Editing a minibinder against a Pediococcus pentosaceus tail assembly chaperone

The target is a tail assembly chaperone from Pediococcus pentosaceus.

Target sequence: MKITIAGKEQELNFDMGFVHEINEKWNIDRNGMKMNMGAAHVFSAMEMGDIERLADIVYLSTYDNSPRCSHKDVIDYVGHLKIDEMEEFFDQVTKEINDSAPVKFAVKKMEKAAKEAQRKTKKTK

Starting binder sequence: SEEEIKAARKYLVWAAEMLIESIKDPKEKKEAEEKLEELKRKLEGGDSSVTLPELLKFVVELAQ

Predicted starting complex, target first:
């Protein structure tokens, strides 16, 4: 989807690069195990209606734009929406994410990792 | 979608288990284990009372 932020046309990309961006921002690294938390943060924000996380998600989706808006520009854009516009924007972004094959694939990999780790830890401890 | 939310919940339970494993203080570890078991019980019962934001908050706090 395309929107104008701070006078710049921005395309919101929910592709493989977006998945990379959310996992670079949100991850936990413990004992050499990197646990990607990007999708967890995205779906949590969608379930809670977290407008602050929405601004983060939108900014991360602009990663491949030239020129690119700033994170502050996105916060200001979202913060100046009327309540009905804000809800409509949230719903539009949610629809784009739910329709993204790369995001769906990332979620499937998360589930696979959890199943694999759960099977291994059950008997080795 | 609901499938993705369910998958994310399972992943967060796994992440919590890994983080709890690394807790050194036995009292803190026990308290975290009890909280996780409570959350897991609600999830296994098919009860949607445990939200994805609640589970994520728990995991993030464990990582601090």
């Amino acid at each position: 989807m395309k929107i104008t932020i701070a006078g710049k046309e921005q395309e919101l990309n929910f592709d493989m690069g977006f998945v990379h961006e959310i996992n670079e921002k949100w991850n936990i690294d413990r004992n050499g195990m990197k646990m990607n938390m990007g999708a967890a943060h995205v779906f949590s924000a969608m379930e809670m209606g977290d407008i602050e996380r929405l601004a983060d998600i939108v900014y991360l989706s602009t990663y491949d734009n030239s020129p690119r808006c700033s994170h502050k520009d996105v916060i200001d854009y979202v913060g100046h929406l009327k309540i009905d516009e804000m809800e409509e924007f949230f719903d539009q972004v949610t629809k784009e994410i739910n329709d993204s094959a790369p995001v769906k694939f990332a979620v499937k990999k998360m589930e696979k990792a959890a199943k694999e780790a759960q099977r291994k830890t059950k008997k080795t401890k | 979608s609901e499938e993705e939310i369910k998958a994310a919940r399972k992943y967060l339970v796994w992440a919590a288990e890994m983080l709890i494993e690394s807790i050194k203080d036995p009292k803190e570890k026990k308290e975290a284990e009890e909280k996780l078991e409570e959350l897991k019980r609600k999830l296994e019962g098919g009860d949607s009372s445990v939200t994805l934001p609640e589970l994520l908050k728990f995991v993030v706090e464990l990582a601090q």

All structures and binding outcomes here are computed by a prediction model, not measured.

The first candidate, A15R+E21R, is predicted to bind far worse than the starting binder, which serves as the reference until something beats it. In the binder's first helix, A15 only grazes target M35 and E21 has no steady partner. R15 now rests against M35 and R21 hydrogen bonds to target T121, but binder Y11, W14 and L19 lose their packing with target N36, M35 and I28, respectively. The long arginines may gain their contacts by displacing their neighbors.

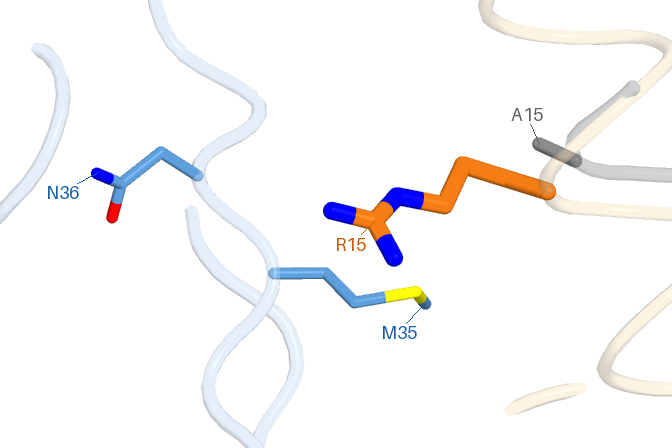
A15R beside target M35 and N36, with the old side chain gray, the new one orange and target residues blue. The close-ups each come from a single predicted structure, whose polar contacts are dashed; the text goes by what most predictions agree on, which may be fewer bonds.

E21A+L52M is expected to hurt. Binder position 21 has no steady target contact either way. In the third helix, M52 keeps leucine's contacts with target F43 and S44 but loses the backbone hydrogen bond to target E47. Methionine's greater flexibility could be a cost, although the contacts explain little here.

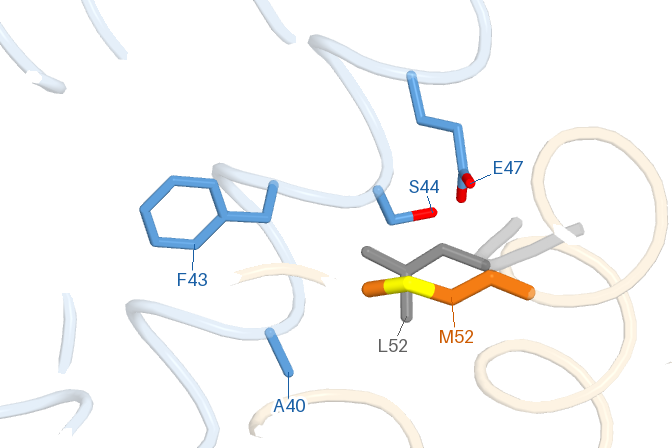
L52M with target A40, F43, S44 and E47.

Combining L12A+L52M is predicted to impair binding. Binder L12 lies against target A40, whereas A12 has no steady contact, and M52 holds only target S44. Binder I5 and A8 pick up contacts, but the links from binder K10 to target E111 and from binder S22 to target R30 disappear. Thinner hydrophobic packing at both edited sites is a plausible cause.

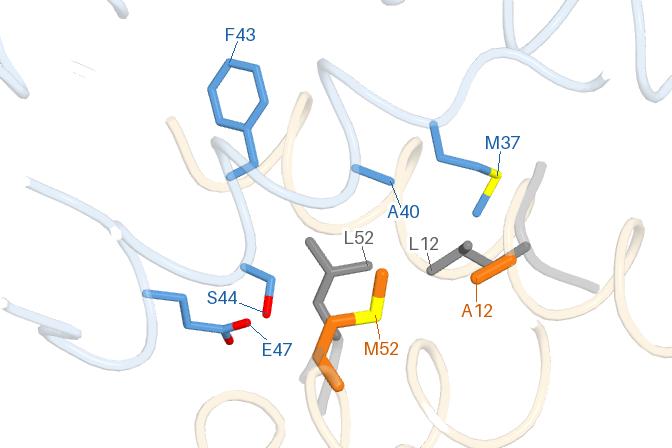
L12A and L52M with target M37, A40, F43, S44 and E47.

With K10S+L52F, predicted binding is about unchanged, and the reference stays. Serine gives up K10's salt bridge to target E111 and only brushes target A114. F52 keeps target F43 and S44 and adds A40, while target E47 loses its bonds to binder R9 and the position 52 backbone. Either both edits are tolerated, or the ring's extra packing offsets the polar losses.

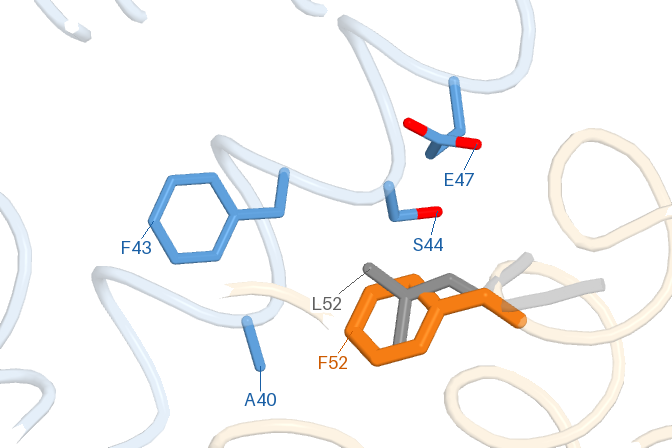
L52F near target A40, F43, S44 and E47.

The candidate T51R+A63W is predicted to bind worse. In a binder loop, R51 turns a glancing contact with target E47 into a salt bridge. W63 still meets target I28 but lacks alanine's backbone hydrogen bond to target R30. Binder L19 and L56 also come away from target M35 and A40, so the new charge pair apparently cannot repay the disturbance.

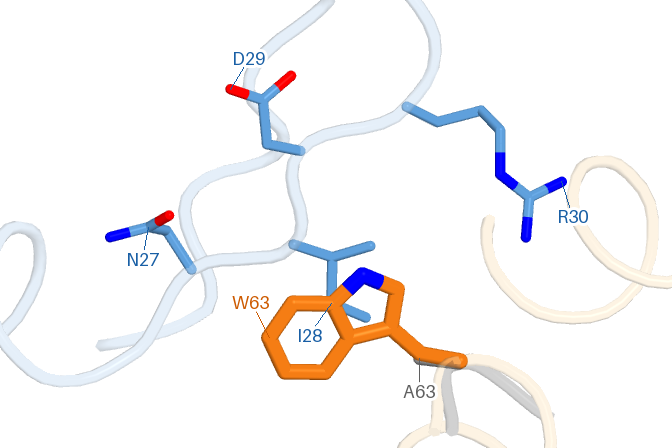
A63W alongside target N27, I28, D29 and R30.

Y11R+L12V is expected to hurt binding. Binder Y11 sits against target N36 and M110 and hydrogen bonds to the N36 backbone, while R11 retains only M110. The shorter V12 touches target M37 in place of A40. Despite some new packing nearby, binder L19 loses target R30 and M35, which suggests that the first helix sits less well.

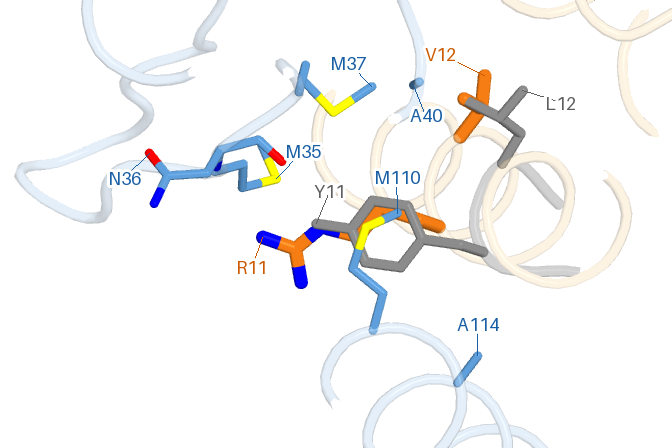
Y11R and L12V with target N36, M37, A40 and M110.

For E21Q+L52K, the prediction is far worse binding. Binder position 21 remains without a partner. K52 forms a salt bridge with target E47 but abandons F43 and S44, and binder P53 and L56 lose target S44 and A40. The K10 salt bridge goes too. Since F52 appeared in a neutral candidate, the likely problem is a charge where the target offers an aromatic surface.

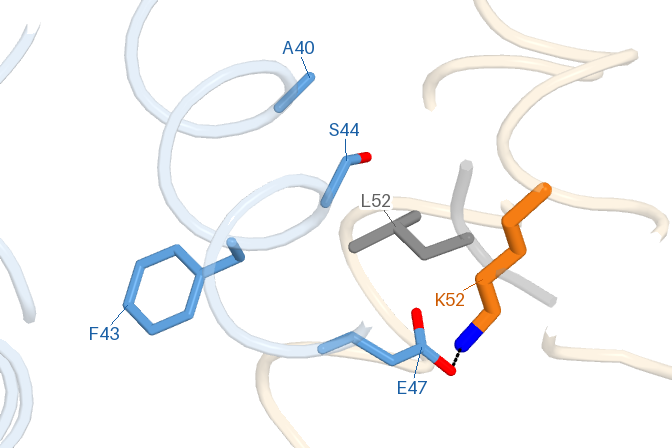
L52K and target A40, F43, S44 and E47.

L19V+L56Q is predicted to impair binding severely. In the reference, binder L19 covers target I28, R30 and M35, and binder L56 covers target A40 and H41. The edited binder cannot be placed reliably, so there are no new contacts to read. Shortening one leucine and making the other polar may weaken the hold of both helices at once.

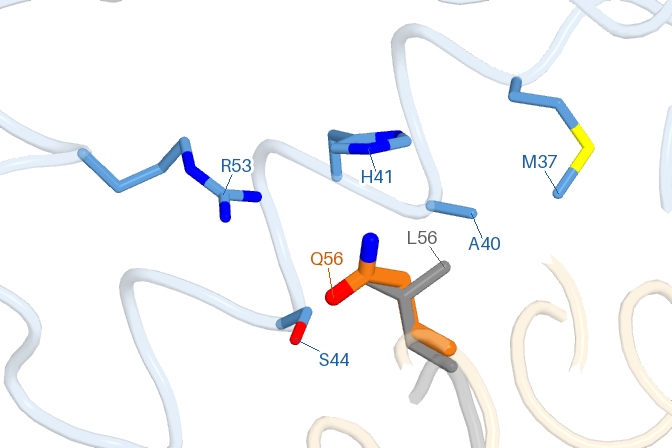
L56Q with target M37, A40, H41 and S44.

The pair P53Y+L62W is expected to hurt. Binder P53 fits against target S44, E47 and M48, but tyrosine keeps only M48. Binder position 62 goes from skimming target R30 to making a backbone hydrogen bond with it. That gain seems too small to replace the fit of the compact proline ring.

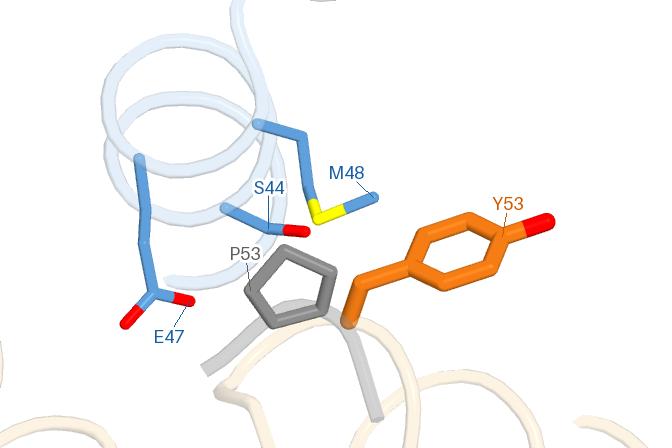
P53Y beside target S44, E47 and M48.

E4Q+A63M is predicted to bind worse. Both positions keep their partners, target F43 and V107 for Q4 and target I28 and R30 for M63. Packing reshuffles along the first helix, where binder L19 loses target M35, Y11 and A15 gain it, and K10 loses its salt bridge. No clear cause emerges from these contacts.

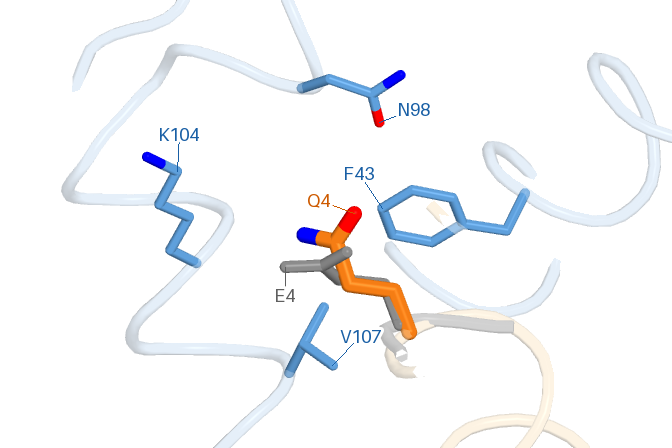
E4Q among target F43, N98, K104 and V107.

Making S22I+L56E is predicted to impair binding. I22 exchanges serine's hydrogen bond to target R30 for contact with target N31 and M33. E56 hydrogen bonds to target H41 and S44 and forms a salt bridge with target R53, but no longer covers A40. A carboxylate pays to shed its water at an interface, and that cost may exceed what the new bonds return.

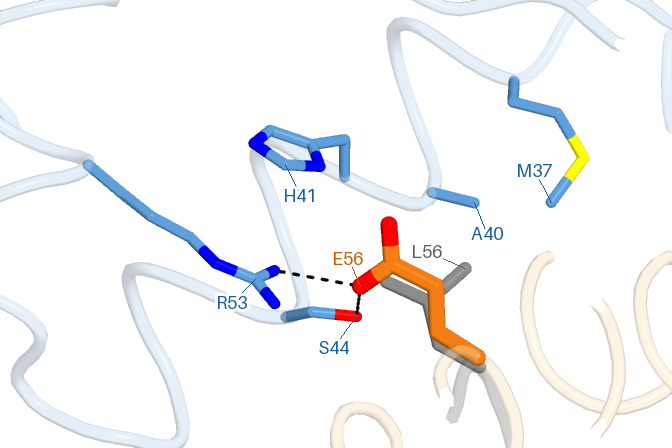
L56E with target A40, H41, S44 and R53.

K10L+V60L is predicted to improve binding, and both edits carry forward into the new reference. L10 drops the salt bridge to target E111 and lies against target K115, whose side chain is largely hydrocarbon. In the third helix, V60 hardly reaches target H41, while the longer L60 settles against it. Added nonpolar contact is the likely benefit, though neither edit can be credited alone.

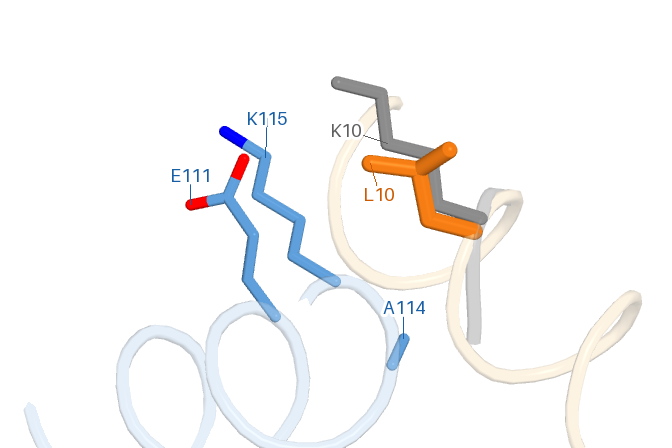
K10L next to target E111, A114 and K115.

E4D+L56F is predicted to bind far worse than this reference. D4 keeps target F43 and V107 and adds a salt bridge to target K104. F56 stays on target H41 but trades A40 for S44. Meanwhile, binder L19 loses target M35 and binder L52 loses its bond to target E47. The rigid ring may fit poorly in leucine's place, and aspartate is also less favorable than glutamate in a helix.

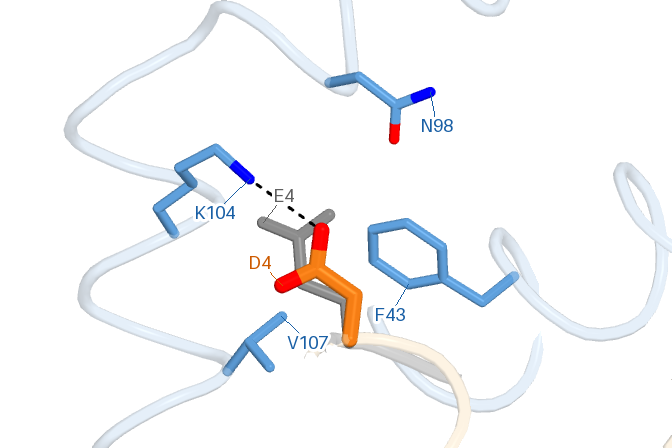
E4D with target F43, N98, K104 and V107.

The candidate P53S+L56S is expected to hurt. S53 retains only target M48 from proline's contacts, and S56 replaces leucine's packing against target A40 and H41 with a hydrogen bond to H41. Contacts shift along the first helix as well, and binder S1 loses its backbone bond to target N98. Small polar side chains probably leave this surface underfilled.

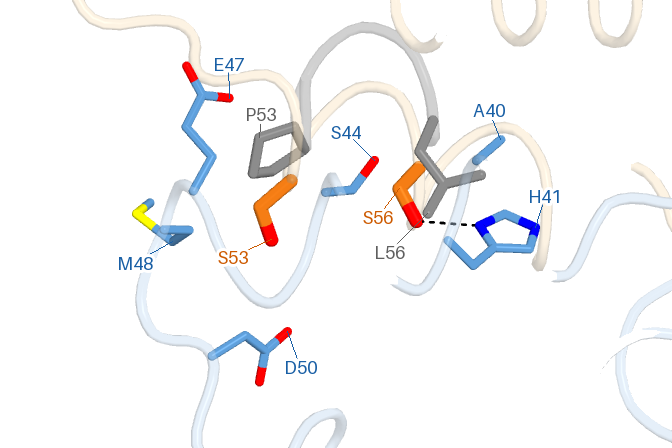
P53S and L56S with target A40, H41, S44, E47 and M48.

With A8L+S22Q, the design is predicted to bind better and becomes the reference. Binder A8 only grazes target M110, whereas L8 reaches into a hydrophobic pocket formed by target A39, A40, F43, V107 and M110. Q22 gives up the hydrogen bond to target R30 for faint contacts, and binder L52 loses target S44 and E47. Filling the pocket is a plausible explanation, but the two edits are not tested separately.

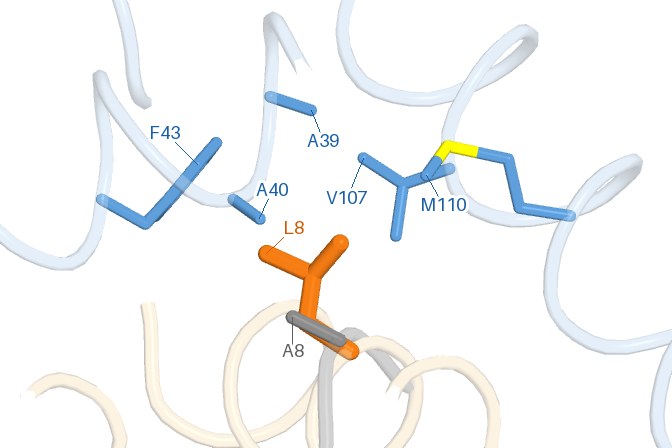
A8L among target A39, A40, F43, V107 and M110.

L12W+A15W is expected to hurt badly. In the reference, binder L12 rests on target M37 and A40, and binder A15 lies just within reach of target M35. The prediction finds no trustworthy arrangement for the edited complex. Two tryptophans a helical turn apart are probably more bulk than this space can hold.

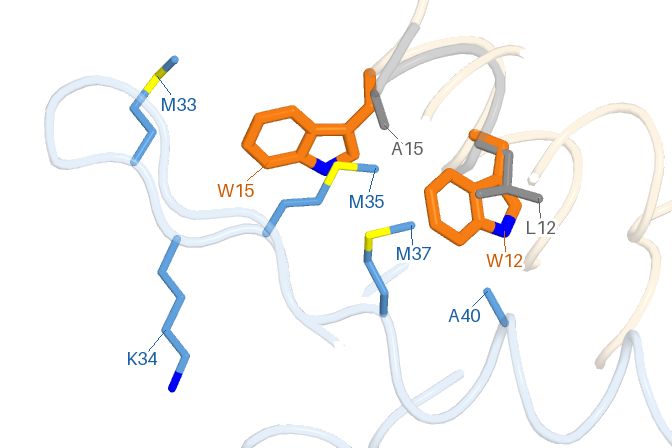
L12W and A15W with target M33, M35, M37 and A40.

Y11R+L56W is predicted to bind far worse. R11 keeps target M110 and the hydrogen bond to the target N36 backbone, but loses tyrosine's packing against N36. W56 spreads over target M37, H41 and S44 and hydrogen bonds to H41, leaving A40. Binder L52 regains target S44 and E47, while binder L60 loses H41, perhaps crowded out by the tryptophan.

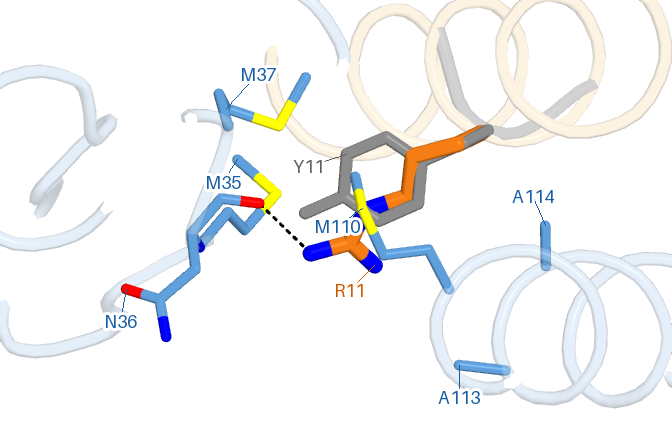
Y11R near target M35, N36, M37 and M110.

The best design overall carries A8L+K10L+S22Q+V60L. It is predicted to bind far better than the starting binder, with a confidently modelled interface.

Final binder sequence: SEEEIKALRLYLVWAAEMLIEQIKDPKEKKEAEEKLEELKRKLEGGDSSVTLPELLKFVLELAQ

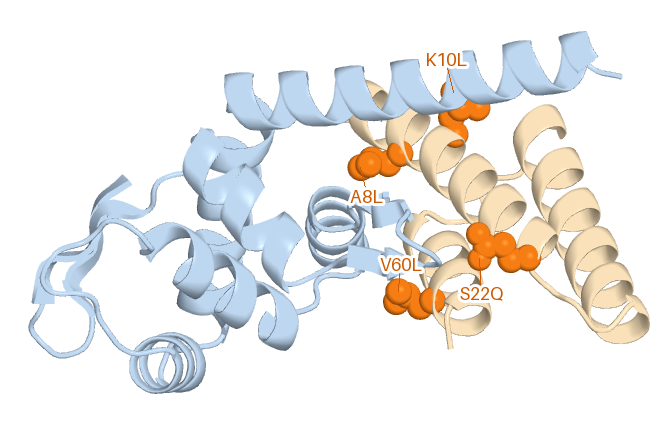
The whole final complex, with the target pale blue, the binder pale orange and the side chains that differ from the start as orange spheres.

Against this target, the predictions favor well-sized hydrophobic side chains on the binder's first and third helices, though paired edits make each single-position preference an inference. On the first helix, that means L8 in the pocket around target F43, V107 and M110, L10 against target K115, and L12 over target M37 and A40. Binder Y11 supplies both packing and a hydrogen bond at target N36, while binder W14, M18 and L19 cover the target strands bearing I28, R30, M33 and M35. Binder E4 is best left against target F43 and V107.

On the third helix, the predictions favor leucine, or possibly phenylalanine, at position 52 against target F43, a compact P53, leucines at 56 and 60 around target H41, and a small A63 beside target I28. Every candidate that replaces L56, whether with a polar, charged or aromatic residue, is predicted to bind worse. The predictions also argue against bulk at binder positions 15 and 63, arginine at 11, lysine at 52, and shrinking or enlarging L12. New salt bridges and hydrogen bonds repeatedly fail to make up for lost packing, whereas both improved candidates give up a polar contact and gain a leucine that fits.